The target is a bacterial 7,8-dihydroneopterin aldolase: MNLCWLRIHNAEFYAYHGAKDAERLLGGKFQVDAELCYDAEPAVRSDSLRSALNYEQVLECIHHVVYENSYHLLETLAHRLLVALFQQFPILRQARVRVRKLYVPLRYAVEYIEIEQSADRSIFEASRAEAGEEKPMSK

The starting design is a 74-residue minibinder: GYLEREIAKNQWLVEIVKDYIKDLRELIRELRANRSLSAAERRRQVRQVQNRIEHFQGRIVFHKQEIERLKRRL

A model of the two together, with the target as the first chain:
Amino acid sequence: MNLCWLRIHNAEFYAYHGAKDAERLLGGKFQVDAELCYDAEPAVRSDSLRSALNYEQVLECIHHVVYENSYHLLETLAHRLLVALFQQFPILRQARVRVRKLYVPLRYAVEYIEIEQSADRSIFEASRAEAGEEKPMSK
Amino acid sequence: GYLEREIAKNQWLVEIVKDYIKDLRELIRELRANRSLSAAERRRQVRQVQNRIEHFQGRIVFHKQEIERLKRRL
């Protein structure tokens, strides 16, 4: 076994998440970090992308989740990112995601708000025992 | 119809963002007067709020451009 961490740093998006109507209409700047653990032994042995966690596909997955729906909470977006990553990448053993919202429309000296969530495969599999995925909200 | 509603939505967003900028300018005044902070920390926090104002000023420009684009389609 050869545990490997793929790290995506500061993927930027302009998206329409927020608890208030004006936030969801204005949009906002979001950043996503992802830290993904998998066993790289098959990939190292074969030197084959087919046996690895493909970071282009990871970025595509993240882009899809960020843009497919408009969520009220950063916690919901982070959770949906974890679910999508575990569902799309069976090789994935552990994942940590951080979602940042920049330039929040608040009257405080704050640079950004960040939510971090993590899970391993066993926690994800336990949560899959529940029926269905959460229904997406159209924009 | 549709174009008029989109124009009104963009106009409303411009006004909302103007209100945010007004609040942020007041926050800058408060930060500059805050004697519990060092001069360096006051400058740092003011710069941070100024960056937020610049962002929102860009959003005003964007939405004003959308209004003009939509008006050309009427």
């Amino acid at each position: 076994m050869n545990l490997c961490w793929l790290r995506i740093h500061n993927a930027e998006f302009y998206a329409y998440h927020g608890a208030k109507d004006a936030e969801r209409l204005l949009g906002g700047k979001f950043q996503v970090d992802a830290e993904l653990c998998y066993d790289a032994e098959p990939a190292v042995r074969s030197d084959s992308l087919r046996s690895a966690l493909n970071y282009e596909q990871v970025l595509e997955c993240i882009h899809h989740v960020v843009y497919e729906n408009s969520y009220h909470l950063l916690e919901t977006l982070a959770h949906r990112l974890l679910v999508a990553l575990f569902q799309q990448f069976p090789i994935l053993r552990q994942a940590r995601v951080r979602v940042r919202k920049l330039y929040v429309p608040l009257r405080y000296a704050v640079e950004y708000i960040e939510i971090e969530q993590s899970a391993d495969r066993s926690i994800f599999e336990a949560s899959r025992a529940e029926a269905g995925e959460e229904k997406p909200m159209s924009k | 119809g549709y174009l008029e509603r989109e124009i009104a939505k963009n106009q409303w967003l411009v006004e909302i963002v103007k209100d945010y900028i007004k609040d942020l300018r007041e926050l800058i005044r408060e930060l500059r007067a805050n004697r519990s902070l060092s001069a360096a920390e006051r400058r740092r926090q003011v710069r941070q709020v100024q960056n937020r104002i610049e962002h929102f000023q860009g959003r005003i420009v964007f939405h004003k451009q959308e209004i003009e684009r939509l008006k050309r389609r009427l």

The site combines a helical patch of the target (A22, L25, L26), a strand residue (Y14) and a loop running from Y103 to E111. The binder's first helix lays K9, W12, L13 and V17 against the helical patch, then meets the loop with Y20, E26, L27 and E30. Its second helix follows the loop with Q45, Q48, R52, H55 and F56, and R59 reaches target Y14. Every structure and binding effect here is computed, not measured in a laboratory. Each candidate is built on the running best, initially the starting design.

Versus the running best, N51M is predicted to bind about equally well. Position 51 on the second helix only grazes target Y103, whether it holds a polar amide or a hydrophobic methionine. N51 stays.

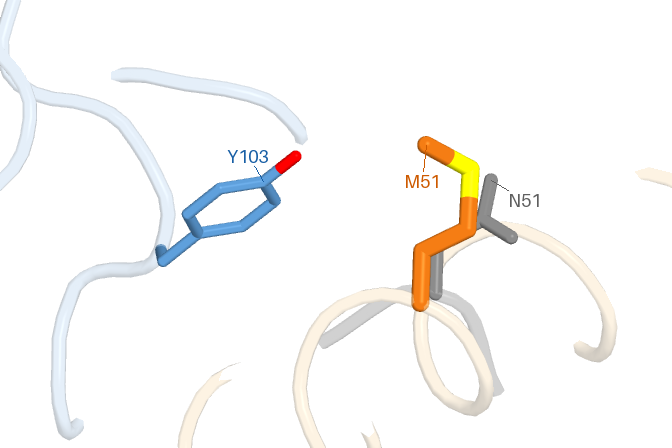
N51M beside target Y103, with the old side chain in gray, the new one in orange and the target in blue. Each close-up shows one of several predicted models, with close polar atoms joined by dashes; the text counts only contacts that most of the models share.

The call for E26D is that predicted binding is flat. On the first helix, E26 rests against target R107, while the shorter aspartate keeps the charge but hardly reaches it. Close packing here seems dispensable, and the replacement is not carried forward.

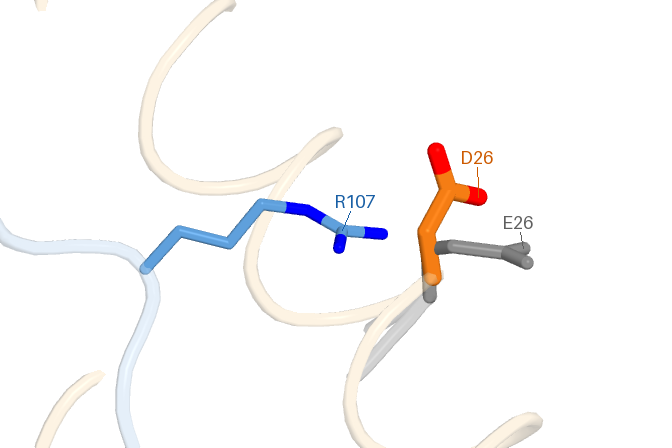
E26D with target R107.

If the binder undergoes H55Y, its complex with the target is expected to form far more readily. H55, on the second helix, lies against target Y103. Tyrosine keeps that contact and also reaches target K29, so the larger ring plausibly helps by spanning loop and strand. Elsewhere, binder Y20, L27 and F56 gain contacts with target L26, R107 and V104, respectively. This candidate becomes the running best.

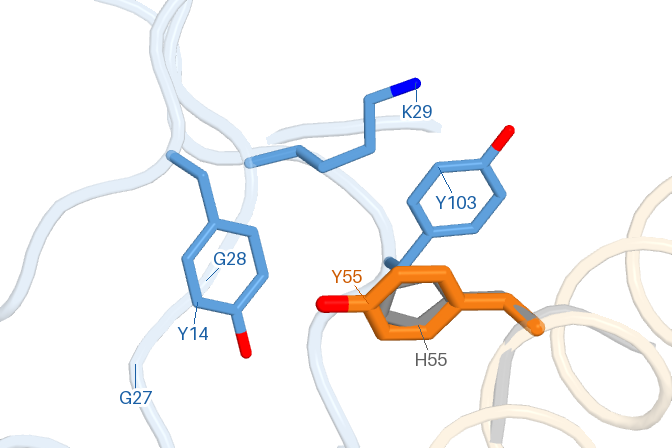
H55Y among target Y14, G27, G28, K29 and Y103.

Against the running best, Q45I with F56K is predicted to bind far worse. On the second helix, Q45 had touched target A109, and F56 had covered target Y103, V104 and P105. The candidate cannot be placed reliably on the target, so its contacts are unknown. Putting a charge on that largely nonpolar surface is a likely cost, but the two effects cannot be separated. Both replacements are dropped.

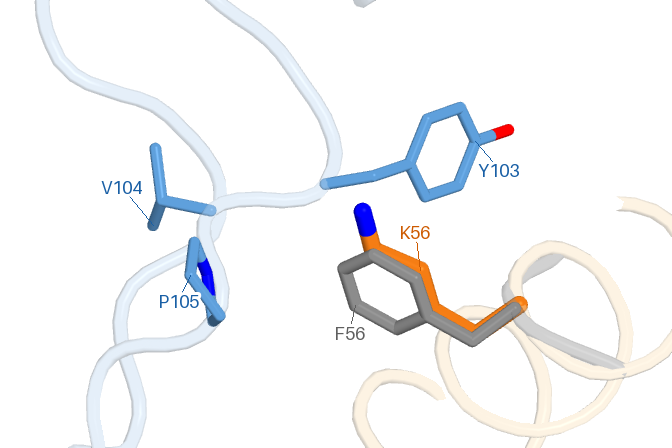
F56K laid onto the earlier design's pose, with target Y103, V104 and P105.

For Q48K, computed binding is down. In the running best, Q48 on the second helix sits against target V110 and E111 and hydrogen-bonds to the V110 backbone. Lysine retains only the packing with E111, forming no salt bridge despite the opposite charges. Binder Y20 also loses target L26, and binder F56 loses target V104. The looser hold on the loop may explain the decline, and Q48 stays.

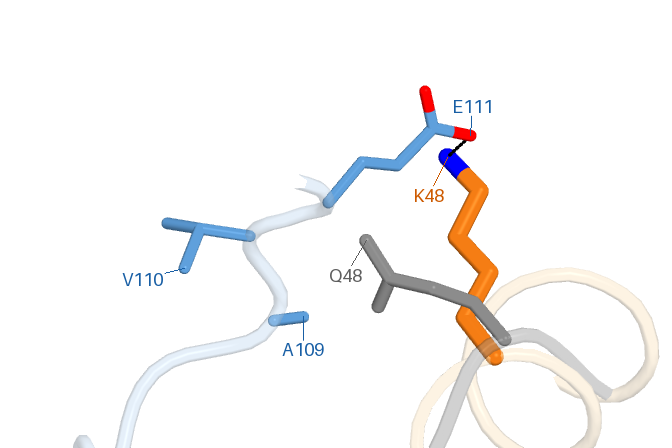
Q48K with target A109, V110 and E111.

With N34S, the complex is expected to form about as readily as before. The position lies in the loop joining the binder's helices, where neither side chain makes a lasting contact with the target. The running best is unchanged.

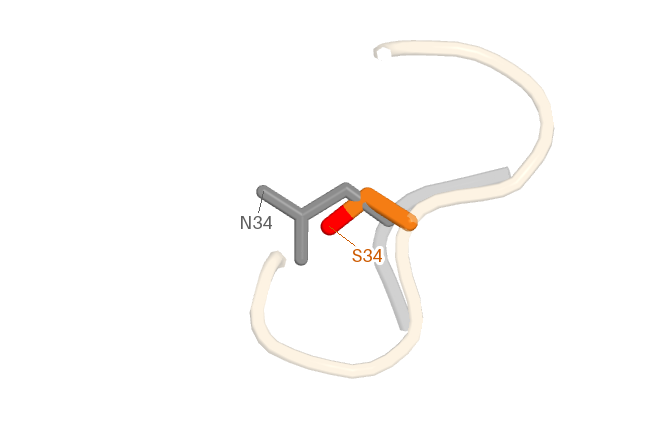
N34S, with no target residue close enough to be drawn.

Versus the running best, L13Y binds far worse in the prediction. L13 on the first helix nestles against target L25 and L26, whereas the tyrosine candidate has no dependable bound arrangement. A bulky ring with a polar tip probably fits poorly where leucine meets leucine. L13 is kept.

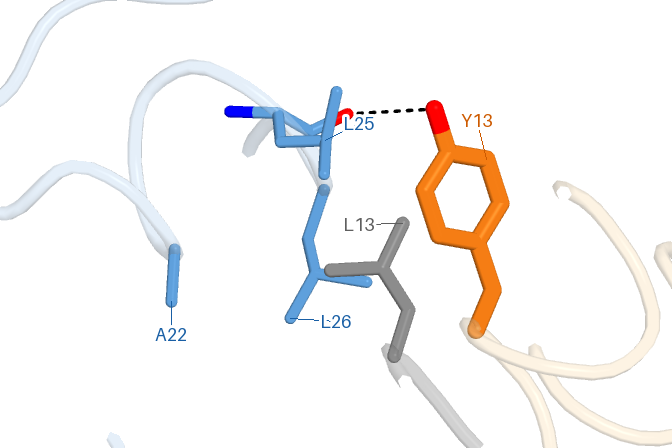
L13Y with target A22, L25 and L26.

The call for W12F with Y55H is that predicted binding is down. W12 on the first helix covers target A22 and L25, while the smaller phenylalanine merely brushes L25. Histidine at 55 keeps target Y103 but gives up K29. Contacts of binder K9 with target L25 and binder F56 with target V104 also go. Undoing the favorable H55Y presumably contributes, which leaves the effect of W12F unresolved. Neither is kept.

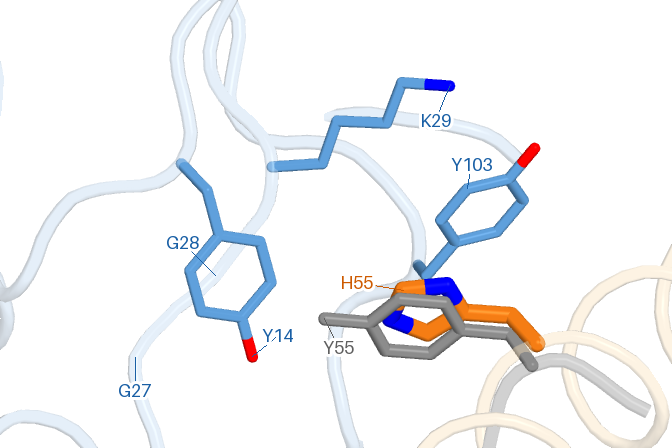
Y55H among target Y14, G27, G28, K29 and Y103.

If the binder undergoes Y55E, the modelled complex forms far less readily. Tyrosine had packed against target K29 and Y103, and with glutamate no trustworthy pose emerges. An acid might look like a partner for that lysine, but it apparently cannot stand in for the ring's broad surface. Y55 remains.

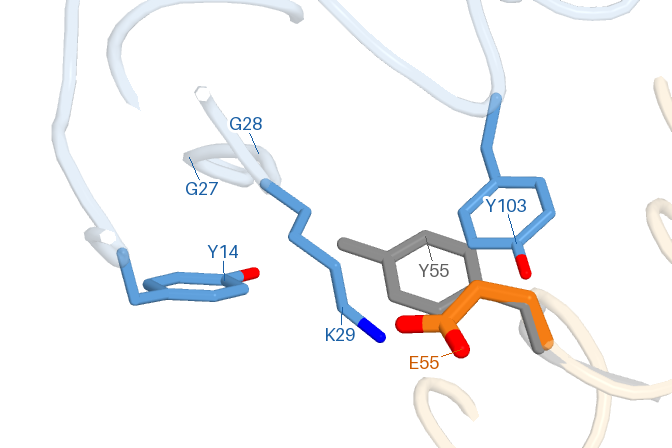
Y55E among target Y14, G27, G28, K29 and Y103.

Compared with the running best, Q48I is predicted to bind better. Isoleucine forfeits glutamine's hydrogen bond to the target V110 backbone, but keeps the packing with V110 and E111 and adds A109. Binder V49 now meets target A109 too, and binder D23 gains a backbone hydrogen bond with target R107. In exchange, binder Y20 loses target L26, and binder F56 loses target Y103 and V104. Taken with the lysine result, this suggests that this end of the loop prefers compact nonpolar packing. Q48I joins H55Y in the running best.

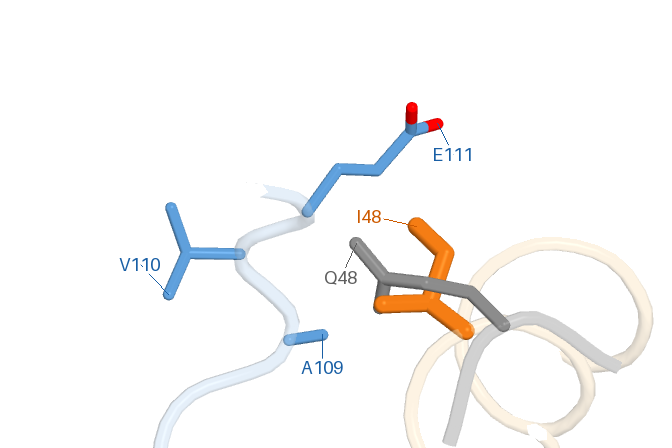
Q48I with target A109, V110 and E111.

For Y55F, computed binding is roughly flat. Phenylalanine stays on target Y103 and trades K29 for Y14, while binder Y20 regains target L26. The aromatic ring therefore seems to matter more than the hydroxyl or the particular contact with target K29. The running best keeps tyrosine.

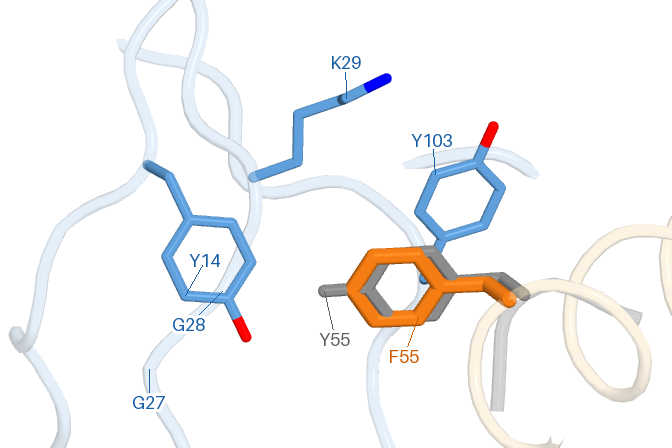
Y55F among target Y14, G27, G28, K29 and Y103.

With F56P and R59M together, the complex is expected to form far less readily. F56 had rested on target P105, and R59 had both packed against and hydrogen-bonded to target Y14. The candidate's placement is too uncertain to assign contacts. Proline may distort the second helix, and methionine lacks arginine's hydrogen-bond donors, so either could be responsible. Both are discarded.

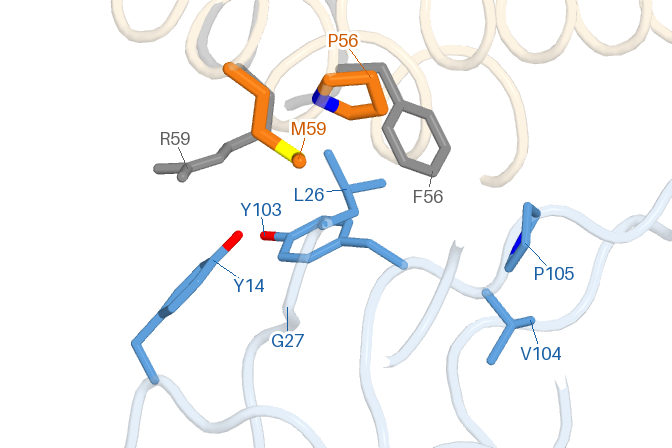
R59M and F56P laid onto the earlier design's pose, with target Y14, L26, G27, Y103, V104 and P105.

Versus the running best, Y2R is predicted to bind about as well. At the start of the first helix, neither residue engages the target consistently, which likely explains why so large a chemical change is tolerated. Y2 stays.

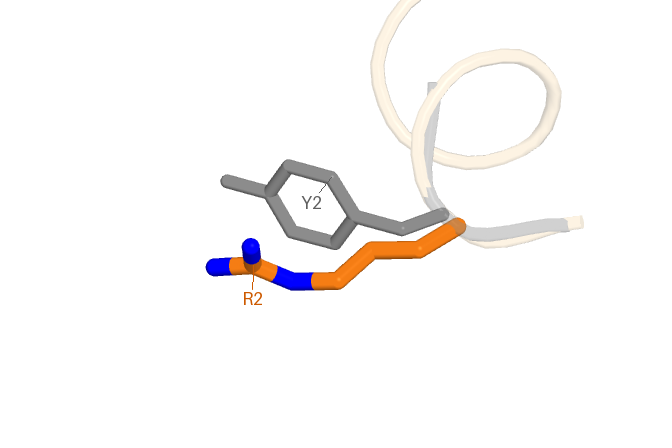
Y2R, with no target residue near enough to be drawn.

The call for R52L with R59W is that predicted binding is sharply down. From the second helix, R52 lies against target Y103 and hydrogen-bonds to the backbone of target V104, L106, Y108 and V110. Leucine keeps only the Y103 contact. Tryptophan at 59 preserves a hydrogen bond to target Y14, but shifts its packing to target L26 and bonds to that residue's backbone. Losing the R52 network is the likeliest cause, although no candidate isolates it. The pair is dropped.

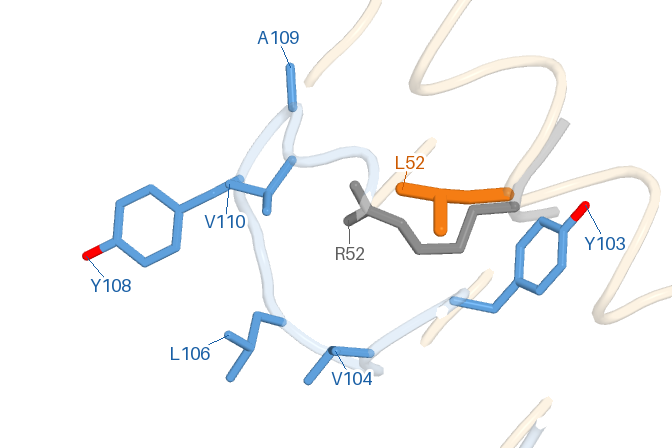
R52L with target Y103, V104, L106, Y108, A109 and V110.

If the binder undergoes L24Y and Y55L, the modelled complex forms far less readily. L24 on the first helix only skims target L106, whereas tyrosine hydrogen-bonds to the backbone of target V104 and L106. Leucine at 55 holds target Y103 but not K29. Binder R59 gains a bond to the target L26 backbone, and binder F56 leaves target P105. New hydrogen bonds evidently do not guarantee a better candidate, and neither replacement is kept.

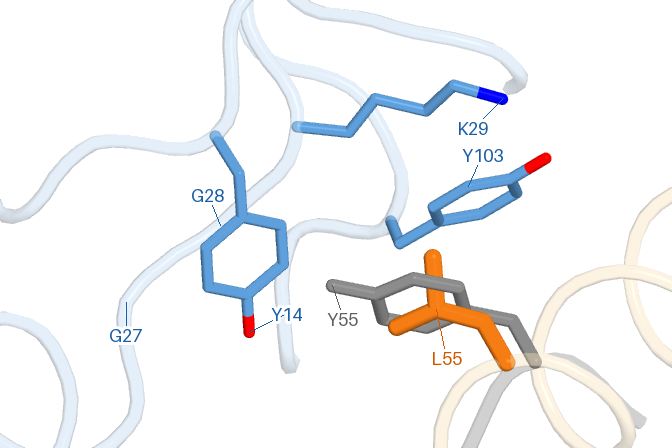
Y55L among target Y14, G27, G28, K29 and Y103.

Against the running best, I16L with L24M is predicted to bind better. Position 16 on the first helix remains at the fringe of target A22. Position 24 goes from skimming target L106 to packing against P105 and R107. Binder Y20 also recovers target L26, and binder R52 adds packing with target V104. The contacts point to methionine's flexible reach, but the gain can be assigned only to the pair. Both enter the running best.

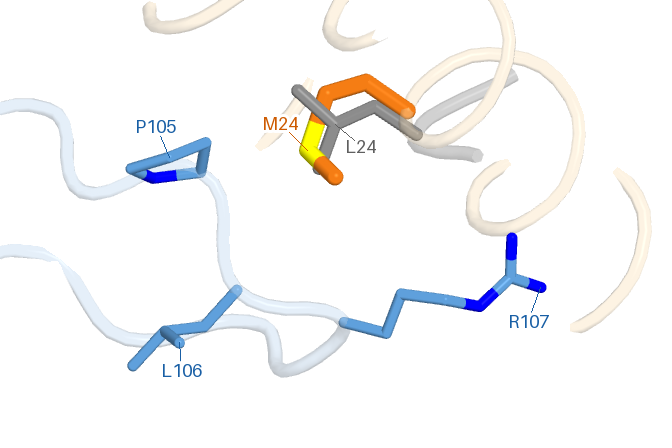
L24M with target P105, L106 and R107.

For K9M, computed binding is flat. In the running best, K9 on the first helix makes only glancing contact with target L25, and methionine does the same. Charge seems to matter little at this edge of the interface, and K9 stays.

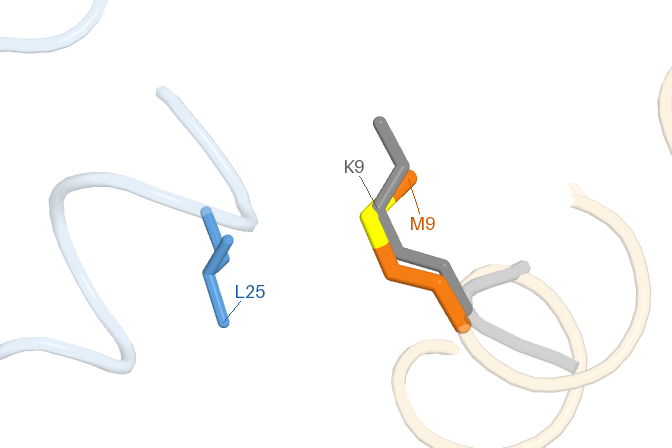
K9M with target L25.

With D23P and F56I, the complex is expected to form far less readily. Proline at 23 loses the backbone hydrogen bond with target R107, scarcely touching that residue, and may disturb the first helix. Isoleucine at 56 hardly reaches target P105, where phenylalanine had packed. Binder L16 settles against target A22, but binder R52 loses its packing with target V104. Either replacement could account for the decline, and both are dropped.

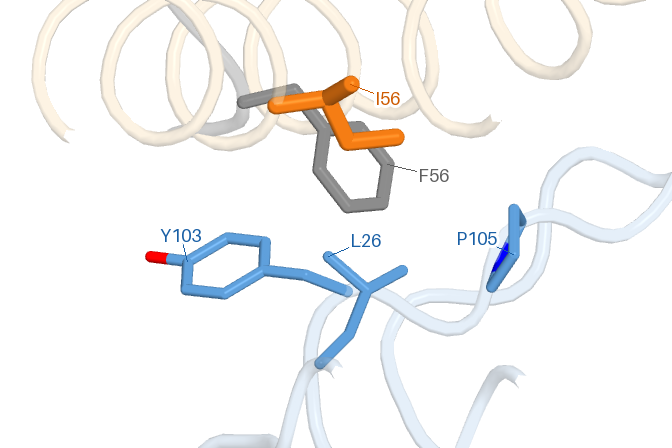
F56I with target L26, Y103 and P105.

Versus the running best, Y55L alone is predicted to bind far worse. Leucine touches target K29 and Y103 just as tyrosine does, so the contacts do not explain the result. Since phenylalanine is tolerated and histidine, glutamate and leucine fare poorly, a reasonable inference is that the position needs a broad, flat, hydrophobic ring. Y55L may also have been enough to sink the earlier pairing with L24Y. Y55 is retained.

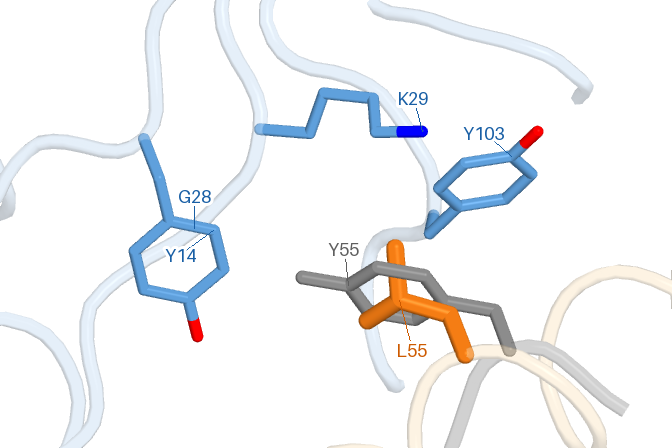
Y55L with target Y14, G28, K29 and Y103.

The overall best carries I16L, L24M, Q48I and H55Y: GYLEREIAKNQWLVELVKDYIKDMRELIRELRANRSLSAAERRRQVRIVQNRIEYFQGRIVFHKQEIERLKRRL

It is predicted to bind far better than the start, and its interface is modelled with confidence.

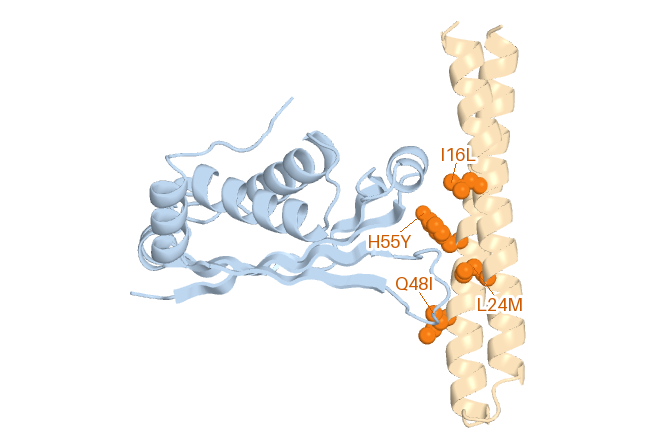
The whole final complex, with the target in pale blue, the binder in pale orange and the side chains that differ from the start as orange spheres.

The predictions favor a binder that holds the target's Y103 to E111 loop with both helices. On the second helix, the clearest preferences are tyrosine or phenylalanine at 55, against target Y103, and a compact hydrophobe such as isoleucine at 48, against target A109 to E111. They also favor keeping R52 for the loop's backbone, F56 for target P105 and R59 for target Y14, though that evidence comes from paired replacements.

On the first helix, the predictions favor leucine at 13 against target L25 and L26, flanked in the model by nonpolar W12, V17 and Y20. Methionine at 24, together with leucine at 16, is also favored. Binder D23, E26, L27 and E30 surround target R107, with the glutamates forming salt bridges, although aspartate serves about as well at 26. Binder positions 2, 9, 34 and 51 are indifferent to the replacements tried. The choices to avoid are tyrosine at 13, lysine at 48, and histidine, leucine or glutamate at 55, and probably also proline within either helix or loss of the ring at 56.